The target is a CVNH domain protein from Chamaesiphon, and the sequence used may be just one domain of it. The site lies mostly on strands near its C-terminus.

Target sequence: MKFNWLVIGILTIALGTVDRPSLAIDNDLNGDGFRLPSGNIACYLSNNKDLRCDIRSGLNPKPKSPCELDWTGISLDRHKPAQPSCAGDTIFGSYPVLNYGSTWKRAGLKCTARTTGLTCINPRQHGFFLNRTRWQVF

Starting nanobody: QVQLVESGGGLVQPRGSLRLSCAASGFTFSEFFMSWYRQAPGKEREMVSTIGFDGDIINYSDSVKGRFTISRDNAKNTVYLHMNSLKPEDTAVYYCNAPWGLGGPWGQGTQVTVSS

A model of the two together, with the target as the first chain:
Amino acid sequence: MKFNWLVIGILTIALGTVDRPSLAIDNDLNGDGFRLPSGNIACYLSNNKDLRCDIRSGLNPKPKSPCELDWTGISLDRHKPAQPSCAGDTIFGSYPVLNYGSTWKRAGLKCTARTTGLTCINPRQHGFFLNRTRWQVF
Amino acid sequence: QVQLVESGGGLVQPRGSLRLSCAASGFTFSEFFMSWYRQAPGKEREMVSTIGFDGDIINYSDSVKGRFTISRDNAKNTVYLHMNSLKPEDTAVYYCNAPWGLGGPWGQGTQVTVSS
């Protein structure tokens, strides 16, 4: 009926178990990620220090160095220069939208969304710019 | 092709001021972030300041924050670094750059020397 065990069973299944980084996933999904309005770029902060930004349209131009996986985007930690990300997974997911003109700040990292693209800067003033057709690290 | 020409360096007394210029050509200047870097003898090149397309995003390294001002003139394809309150540790060759991905062409730079 409306409170059948199937509903409770779905809830039980959603308990998440083996792949329950639910402890980590819930934290990760709730506070440490954002996406730009078009959905082409999303970012996720892991361990309160390591920002990874993936871009669906790919890094253009592709980095010259080899990548055995995919050039998914750009990563920035709190201390080092930004670097292209070579990864076989994705961080895309259900994140709050960072509206154009708005800024996301966490762990000393700052990201600003503009219609021209995404800019992120760390406490050492290293950073990157990323959009569909170009990327720059500084 | 792409050319970056830095100028405005020189010898200056401590607490003095200089204005550096970087003339850029061979690319659509207004579509690139521009950065100033500097390199002292025996040291690695370090980022000093970066400016976005229309000056909407600006950052400075901690060592120059409050003393240096970056600006750009997209009509003249030129980026500037106005340096105030200069210190001996600011002595370096200064370079501008539009970092194409992980790198890009560099100009000859302009020498800034702050004497005591």

Numbering runs sequentially along each chain, not by an antibody scheme. At the start, the binder's Phe33 in CDR1 lay against target Thr119, Phe129 and Phe138, CDR2 reached target Arg114 and Ile121, and CDR3 ran beside target Trp135 and Val137.

All structures and binding outcomes here were computed, not measured. Each variant was built on the best design so far, called the reference, and compared with it.

## Variant 1: Pro99

The predicted binding call for Pro99Ser in CDR3 was a gain. Proline had rested against target Val137, whereas serine made a backbone-to-backbone hydrogen bond with it. Proline lacks an amide hydrogen and restricts the chain, so removing it probably helped the backbones pair. Although the binder's Asp56 lost its salt bridge to target Arg114, this became the reference.

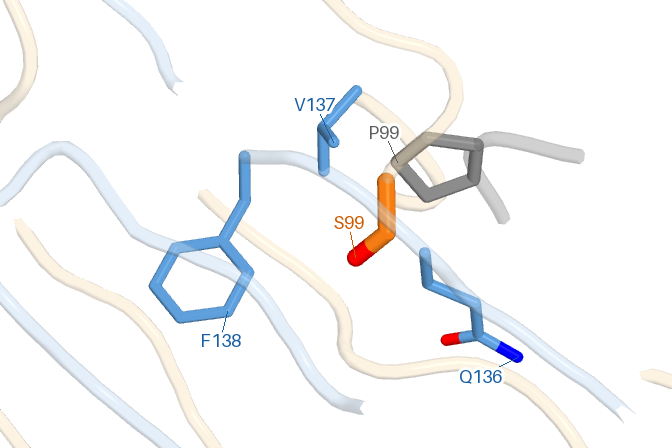
Pro99Ser beside target Gln136, Val137 and Phe138, with the old side chain gray, the new one orange and target residues blue. The close-ups each come from a single predicted structure, whose polar contacts are dashed; the description keeps to bonds found in a majority of the models.

## Variant 2: all three CDRs

With Phe33Tyr, Phe53Trp, Asp56Glu and Ser99Tyr, modelled binding moved sharply downward. No reliable pose emerged. Both phenylalanines had touched target Phe129, so enlarging them may have crowded it, but no single swap could be blamed.

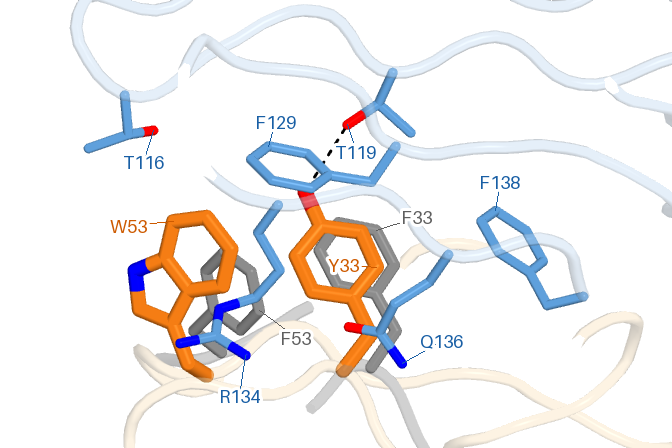
Phe33Tyr and Phe53Trp near target Thr119, Phe129 and Phe138.

## Variant 3: positions 32, 58, 99 and 102

Phe32Tyr, Ile58Thr, Ser99Asn and Leu102Asp left the predicted hold about as it was. Tyr32 added contact with target Arg134 and Asp102 reached target Pro61, while Asn99 gave up the bond to target Val137. Position 58 stayed off the interface. Gains and losses may have cancelled, and the reference stood.

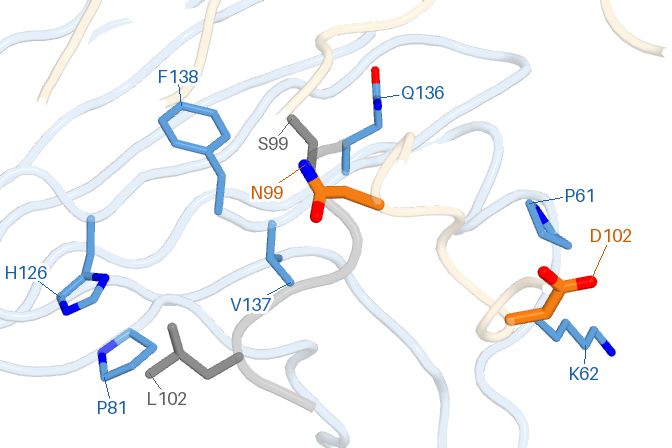
Ser99Asn and Leu102Asp with target Pro61, Gln136 and Val137.

## Variant 4: along CDR3

Under Ser99Val, Trp100Tyr and Gly104Phe, computed binding was much worse. Val99 traded the backbone bond for packing against target Val137 and Phe138, Tyr100 reached target Pro61, and Phe104 found no lasting partner. The added nonpolar contact apparently did not compensate, though the culprit was unclear.

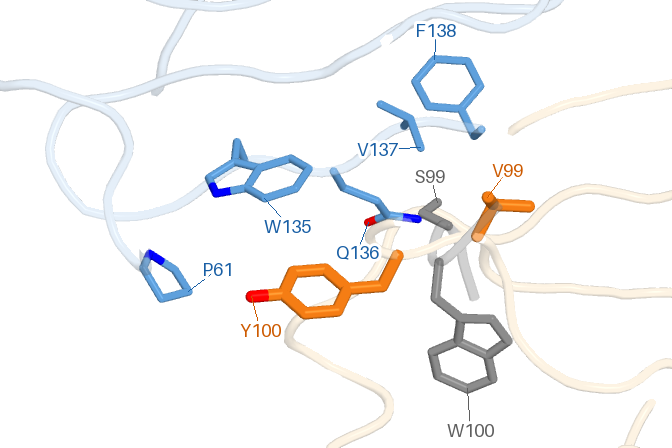
Ser99Val and Trp100Tyr near target Pro61, Val137 and Phe138.

## Variant 5: Ser35

Ser35Trp was a large predicted setback. The small CDR1 serine had only grazed target Phe138, and with tryptophan the complex could not be placed with confidence. There was probably no room for so large a ring.

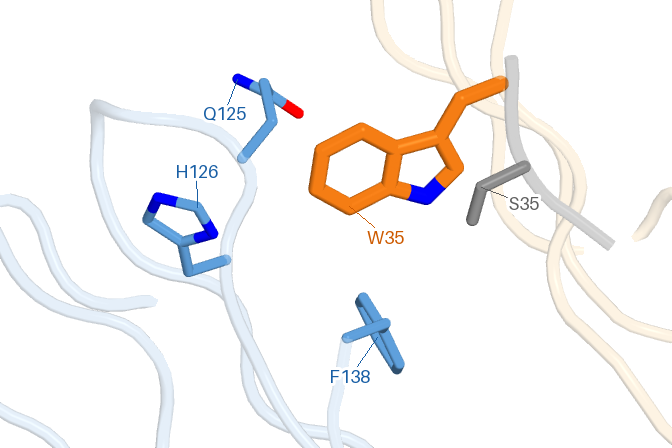
Ser35Trp beside target Gln125, His126 and Phe138.

## Variant 6: Ser99

The modelled call for Ser99Met was a loss. Methionine merely brushed target Gln136 and Val137. The backbone bond to Val137 disappeared, as did one from the binder's Glu31 to target Gln136. In this setting, serine seemed to support backbone pairing better, and it stayed.

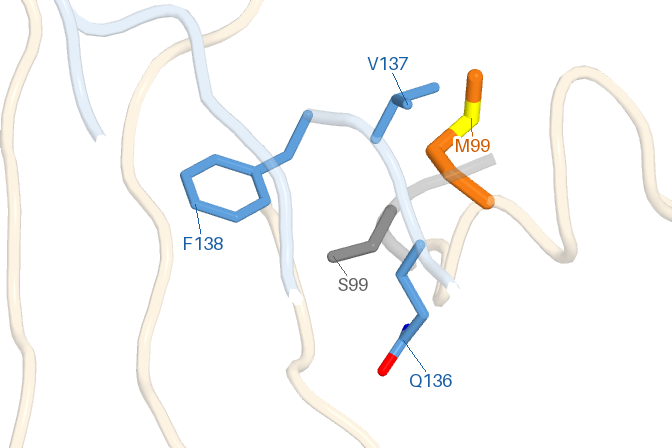
Ser99Met alongside target Gln136, Val137 and Phe138.

## Variant 7: CDR2 and CDR3

After Thr50Ala, Asn59Ile and Gly101Ser, predicted binding fell steeply. Ile59 spread from target Ile121 onto Gln125 and Phe138, but the shorter Ala50 no longer reached that phenylalanine, and Ser101 made no stable contact. Either lost cover on target Phe138 or a less flexible CDR3 could have contributed.

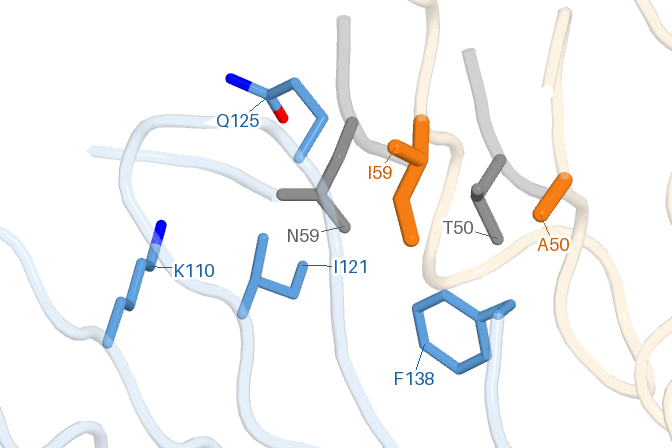
Asn59Ile and Thr50Ala near target Ile121, Gln125 and Phe138.

## Variant 8: positions 33, 99 and 102

Phe33Ser, Ser99Glu and Leu102Thr left the computed hold far looser. No trustworthy pose was found. Serine could hardly replace a ring spanning target Thr119, Phe129 and Phe138, though the charge placed beside target Val137 may also have hurt.

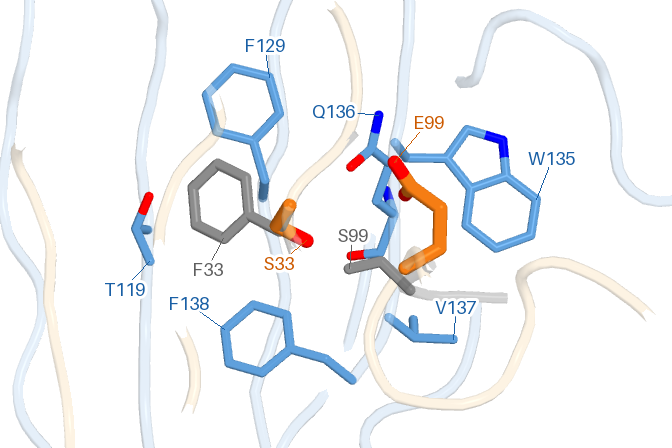
Phe33Ser and Ser99Glu overlaid on the earlier design's pose, near target Phe129, Val137 and Phe138.

## Variant 9: CDR1 and CDR2

With Phe32Tyr, Phe33Trp and Asp56Lys, modelled binding was much worse. The pose was again uncertain. Tyr32 had been tolerated in variant 3, so suspicion fell on the bulkier Trp33 and on Lys56, which put a positive charge near target Arg114.

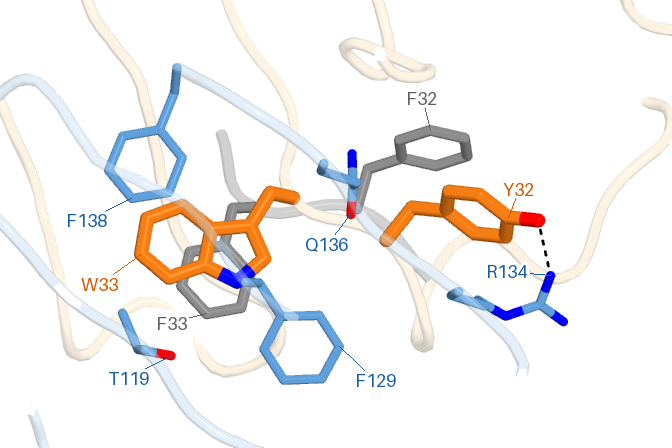
Phe33Trp and Phe32Tyr with target Phe129, Arg134 and Phe138.

## Variant 10: positions 56, 57, 100 and 102

Together, Asp56Leu, Ile57Phe, Trp100Tyr and Leu102Asp were a predicted improvement. Ile57 had touched only target Thr119, while Phe57 also covered Ile121 and Phe138, a largely nonpolar surface suited to a ring. Leu56 made no consistent contact.

In CDR3, two loosely engaged positions found a target loop: Tyr100 met its Pro61, and Asp102 lay against its Lys64 and hydrogen-bonded to that residue's backbone. Both swaps had appeared earlier without an overall gain, and no swap here could take sole credit. All four entered the reference.

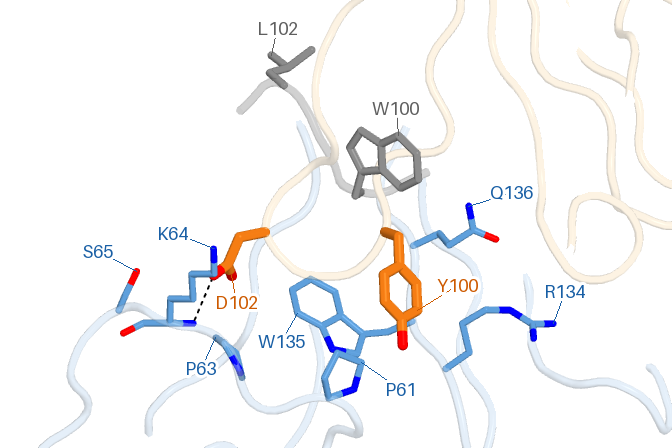
Leu102Asp and Trp100Tyr near target Pro61, Pro63 and Lys64, with the old binder overlaid on the new pose.

## Variant 11: positions 32, 99 and 104

The computed call for Phe32Leu, Ser99Met and Gly104Phe was a gain. Leu32 kept contact with target Gln136 but let go of Arg134, Met99 only skimmed the target, and Phe104 stayed clear. Nearby, the binder's Gly101 regained a backbone bond to target Trp135.

Ser99 had already lost its bond to target Val137 in this reference, perhaps making methionine less costly than in variant 6. The swapped residues' own contacts did not explain the gain. All three were carried forward.

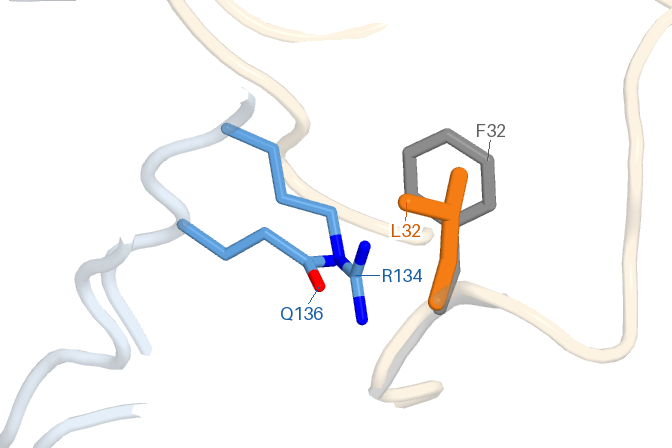
Phe32Leu beside target Arg134 and Gln136.

## Variant 12: positions 50, 54, 100 and 101

With Thr50Phe, Asp54Glu, Tyr100Gln and Gly101Leu, predicted binding dropped a long way. No dependable pose remained. The swaps altered packing on target Phe138, a salt bridge to Arg114, ring contacts with Pro61 and Arg134, and backbone pairing with Trp135, too much at once to separate.

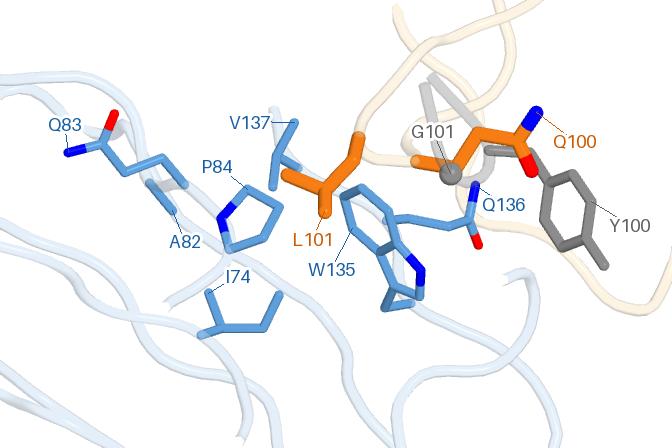
Tyr100Gln and Gly101Leu overlaid on the earlier design's pose, near target Trp135, Gln136 and Val137.

## Variant 13: positions 33, 54 and 102

Phe33Ile, Asp54Ser and Asp102Trp greatly loosened the modelled hold. The binder had no convincing placement. It had lost its central ring and the acidic residues facing target Arg114 and Lys64, any of which might have mattered.

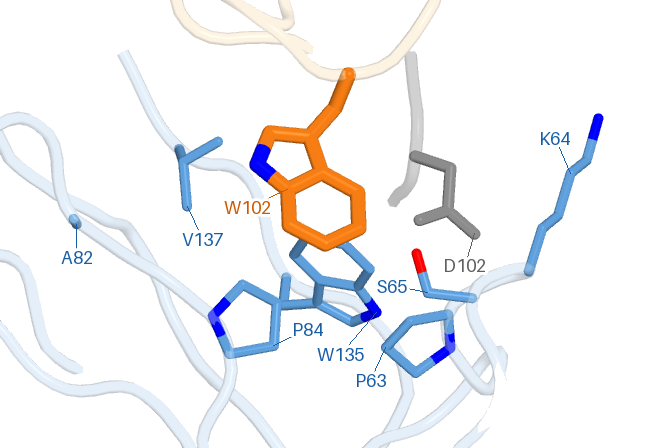
Asp102Trp near target Pro63, Lys64 and Trp135.

## Variant 14: Gly101

Under Gly101Arg, predicted binding was worse. Arginine reached target Pro61, but the backbone bond to target Trp135 vanished. Glycine probably allowed a loop shape that larger residues disfavor, consistent with the serine and leucine variants. Gly101 stayed.

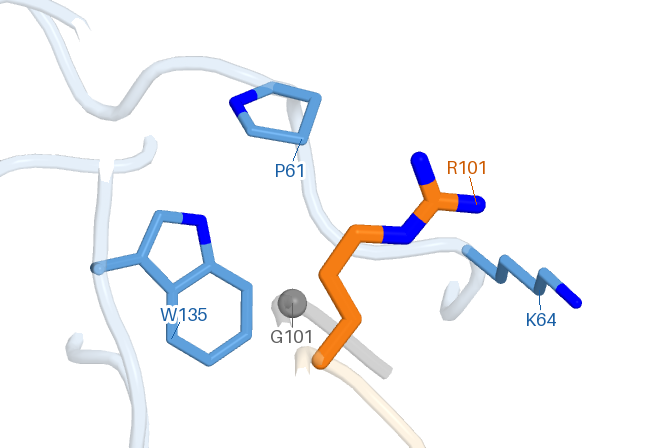
Gly101Arg among target Pro61, Lys64 and Trp135.

## Variant 15: positions 33, 50, 98 and 102

Phe33Tyr, Thr50Pro, Ala98Pro and Asp102Ala added up to a large computed setback. Tyr33 kept the old ring's contacts and added a hydrogen bond to target Thr119. Pro50 still touched target Phe138, and Pro98 still bonded to target Gln136. However, Ala102 released target Pro63 and Lys64, and the binder's Tyr100 left target Pro61. Losing that loop was a plausible cause, as was strain from the prolines.

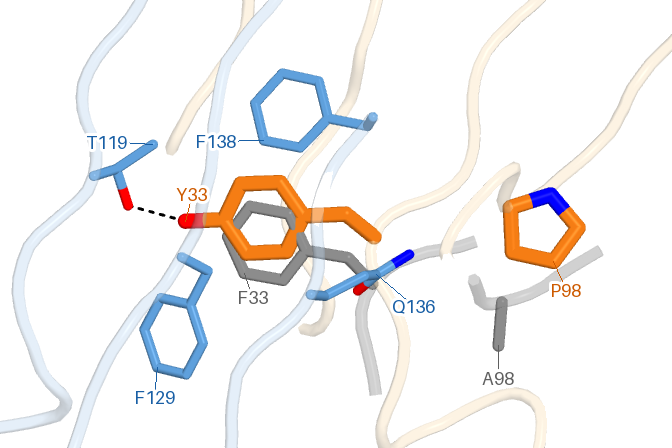
Phe33Tyr and Ala98Pro with target Thr119, Phe129, Gln136 and Phe138.

## Variant 16: positions 31, 33, 50 and 56

The predicted call for Glu31Arg, Phe33Met, Thr50Pro and Leu56Met was a heavy loss. Without a credible pose, the cause stayed open. Arg31 brought like charge toward target Arg134, and flexible methionine replaced the flat ring on target Phe129 and Phe138.

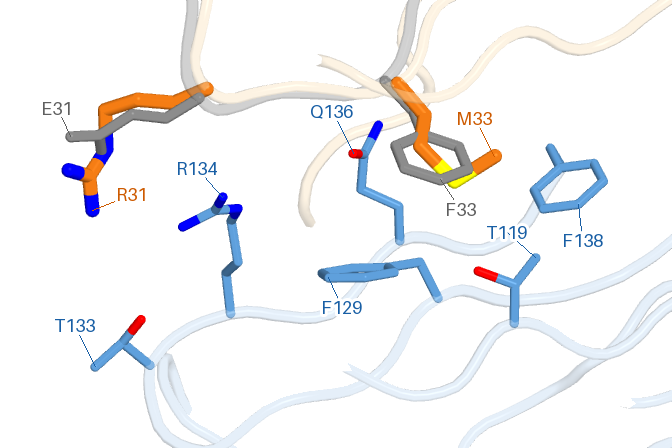
Phe33Met and Glu31Arg near target Phe129, Arg134 and Phe138.

## Variant 17: positions 32, 99 and 102

After Leu32Tyr, Met99Lys and Asp102Ser, modelled binding moved downward. Yet Tyr32 added contact with target Arg134, and Lys99 restored the backbone bond to target Val137. Ser102 kept the bond to target Lys64 but lost Pro63. Removing a negative charge and adding a positive one, near basic target residues, may have outweighed the new contacts.

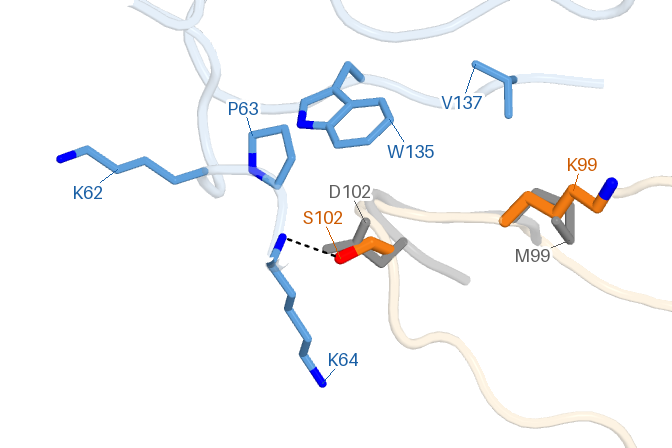
Asp102Ser and Met99Lys with target Pro63, Lys64 and Val137.

## Variant 18: Phe57

Phe57Trp left the predicted hold far looser. Tryptophan retained target Thr119, Ile121 and Phe138 and added Thr112. Elsewhere, the binder's Glu31 and Asn59 lost their bonds to the backbone-level pairing of the reference, at target Arg134 and Gln125, and Tyr100 left target Pro61. The larger ring probably nudged the whole binder out of position.

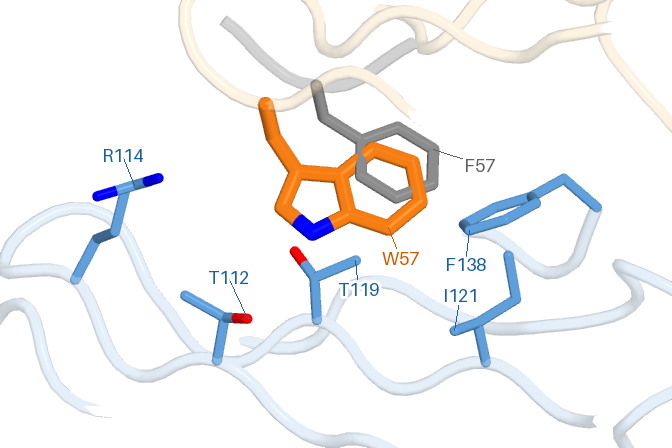
Phe57Trp among target Thr112, Thr119, Ile121 and Phe138.

## What the target wants

The best design was variant 11, with a confidently modelled interface and far better predicted binding than the start. It carried Phe32Leu, Asp56Leu, Ile57Phe, Pro99Met, Trp100Tyr, Leu102Asp and Gly104Phe.

Final nanobody: QVQLVESGGGLVQPRGSLRLSCAASGFTFSELFMSWYRQAPGKEREMVSTIGFDGLFINYSDSVKGRFTISRDNAKNTVYLHMNSLKPEDTAVYYCNAMYGDGFPWGQGTQVTVSS

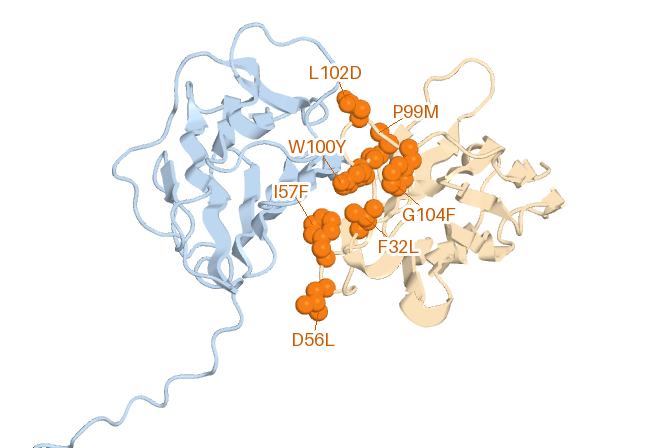
The whole final complex, with the target pale blue, the binder pale orange and side chains that differ from the start as orange spheres.

The predictions favored phenylalanine-sized rings on the patch formed by target Thr119, Ile121, Phe129 and Phe138, supplied by the binder's Phe33, Phe53 and Phe57, with Thr50 alongside. Every variant replacing Phe33 or Thr50 fared much worse, though always with other swaps present.

Along target Arg134 to Gln136, they favored backbone hydrogen bonds from the binder's Glu31, Phe33, Ala98 and a flexible Gly101. At the edges, they favored acidic residues facing basic ones, with Asp54 at target Arg114 and Asp102 at target Lys64, plus Tyr100 against target Pro61. The best side chain at binder position 99 depended on its neighbors.

The clearest things to avoid were tryptophan at binder positions 35 and 57 and arginine at 101. More tentatively, the predictions disfavored added positive charge, and new contacts won at the expense of the existing fit.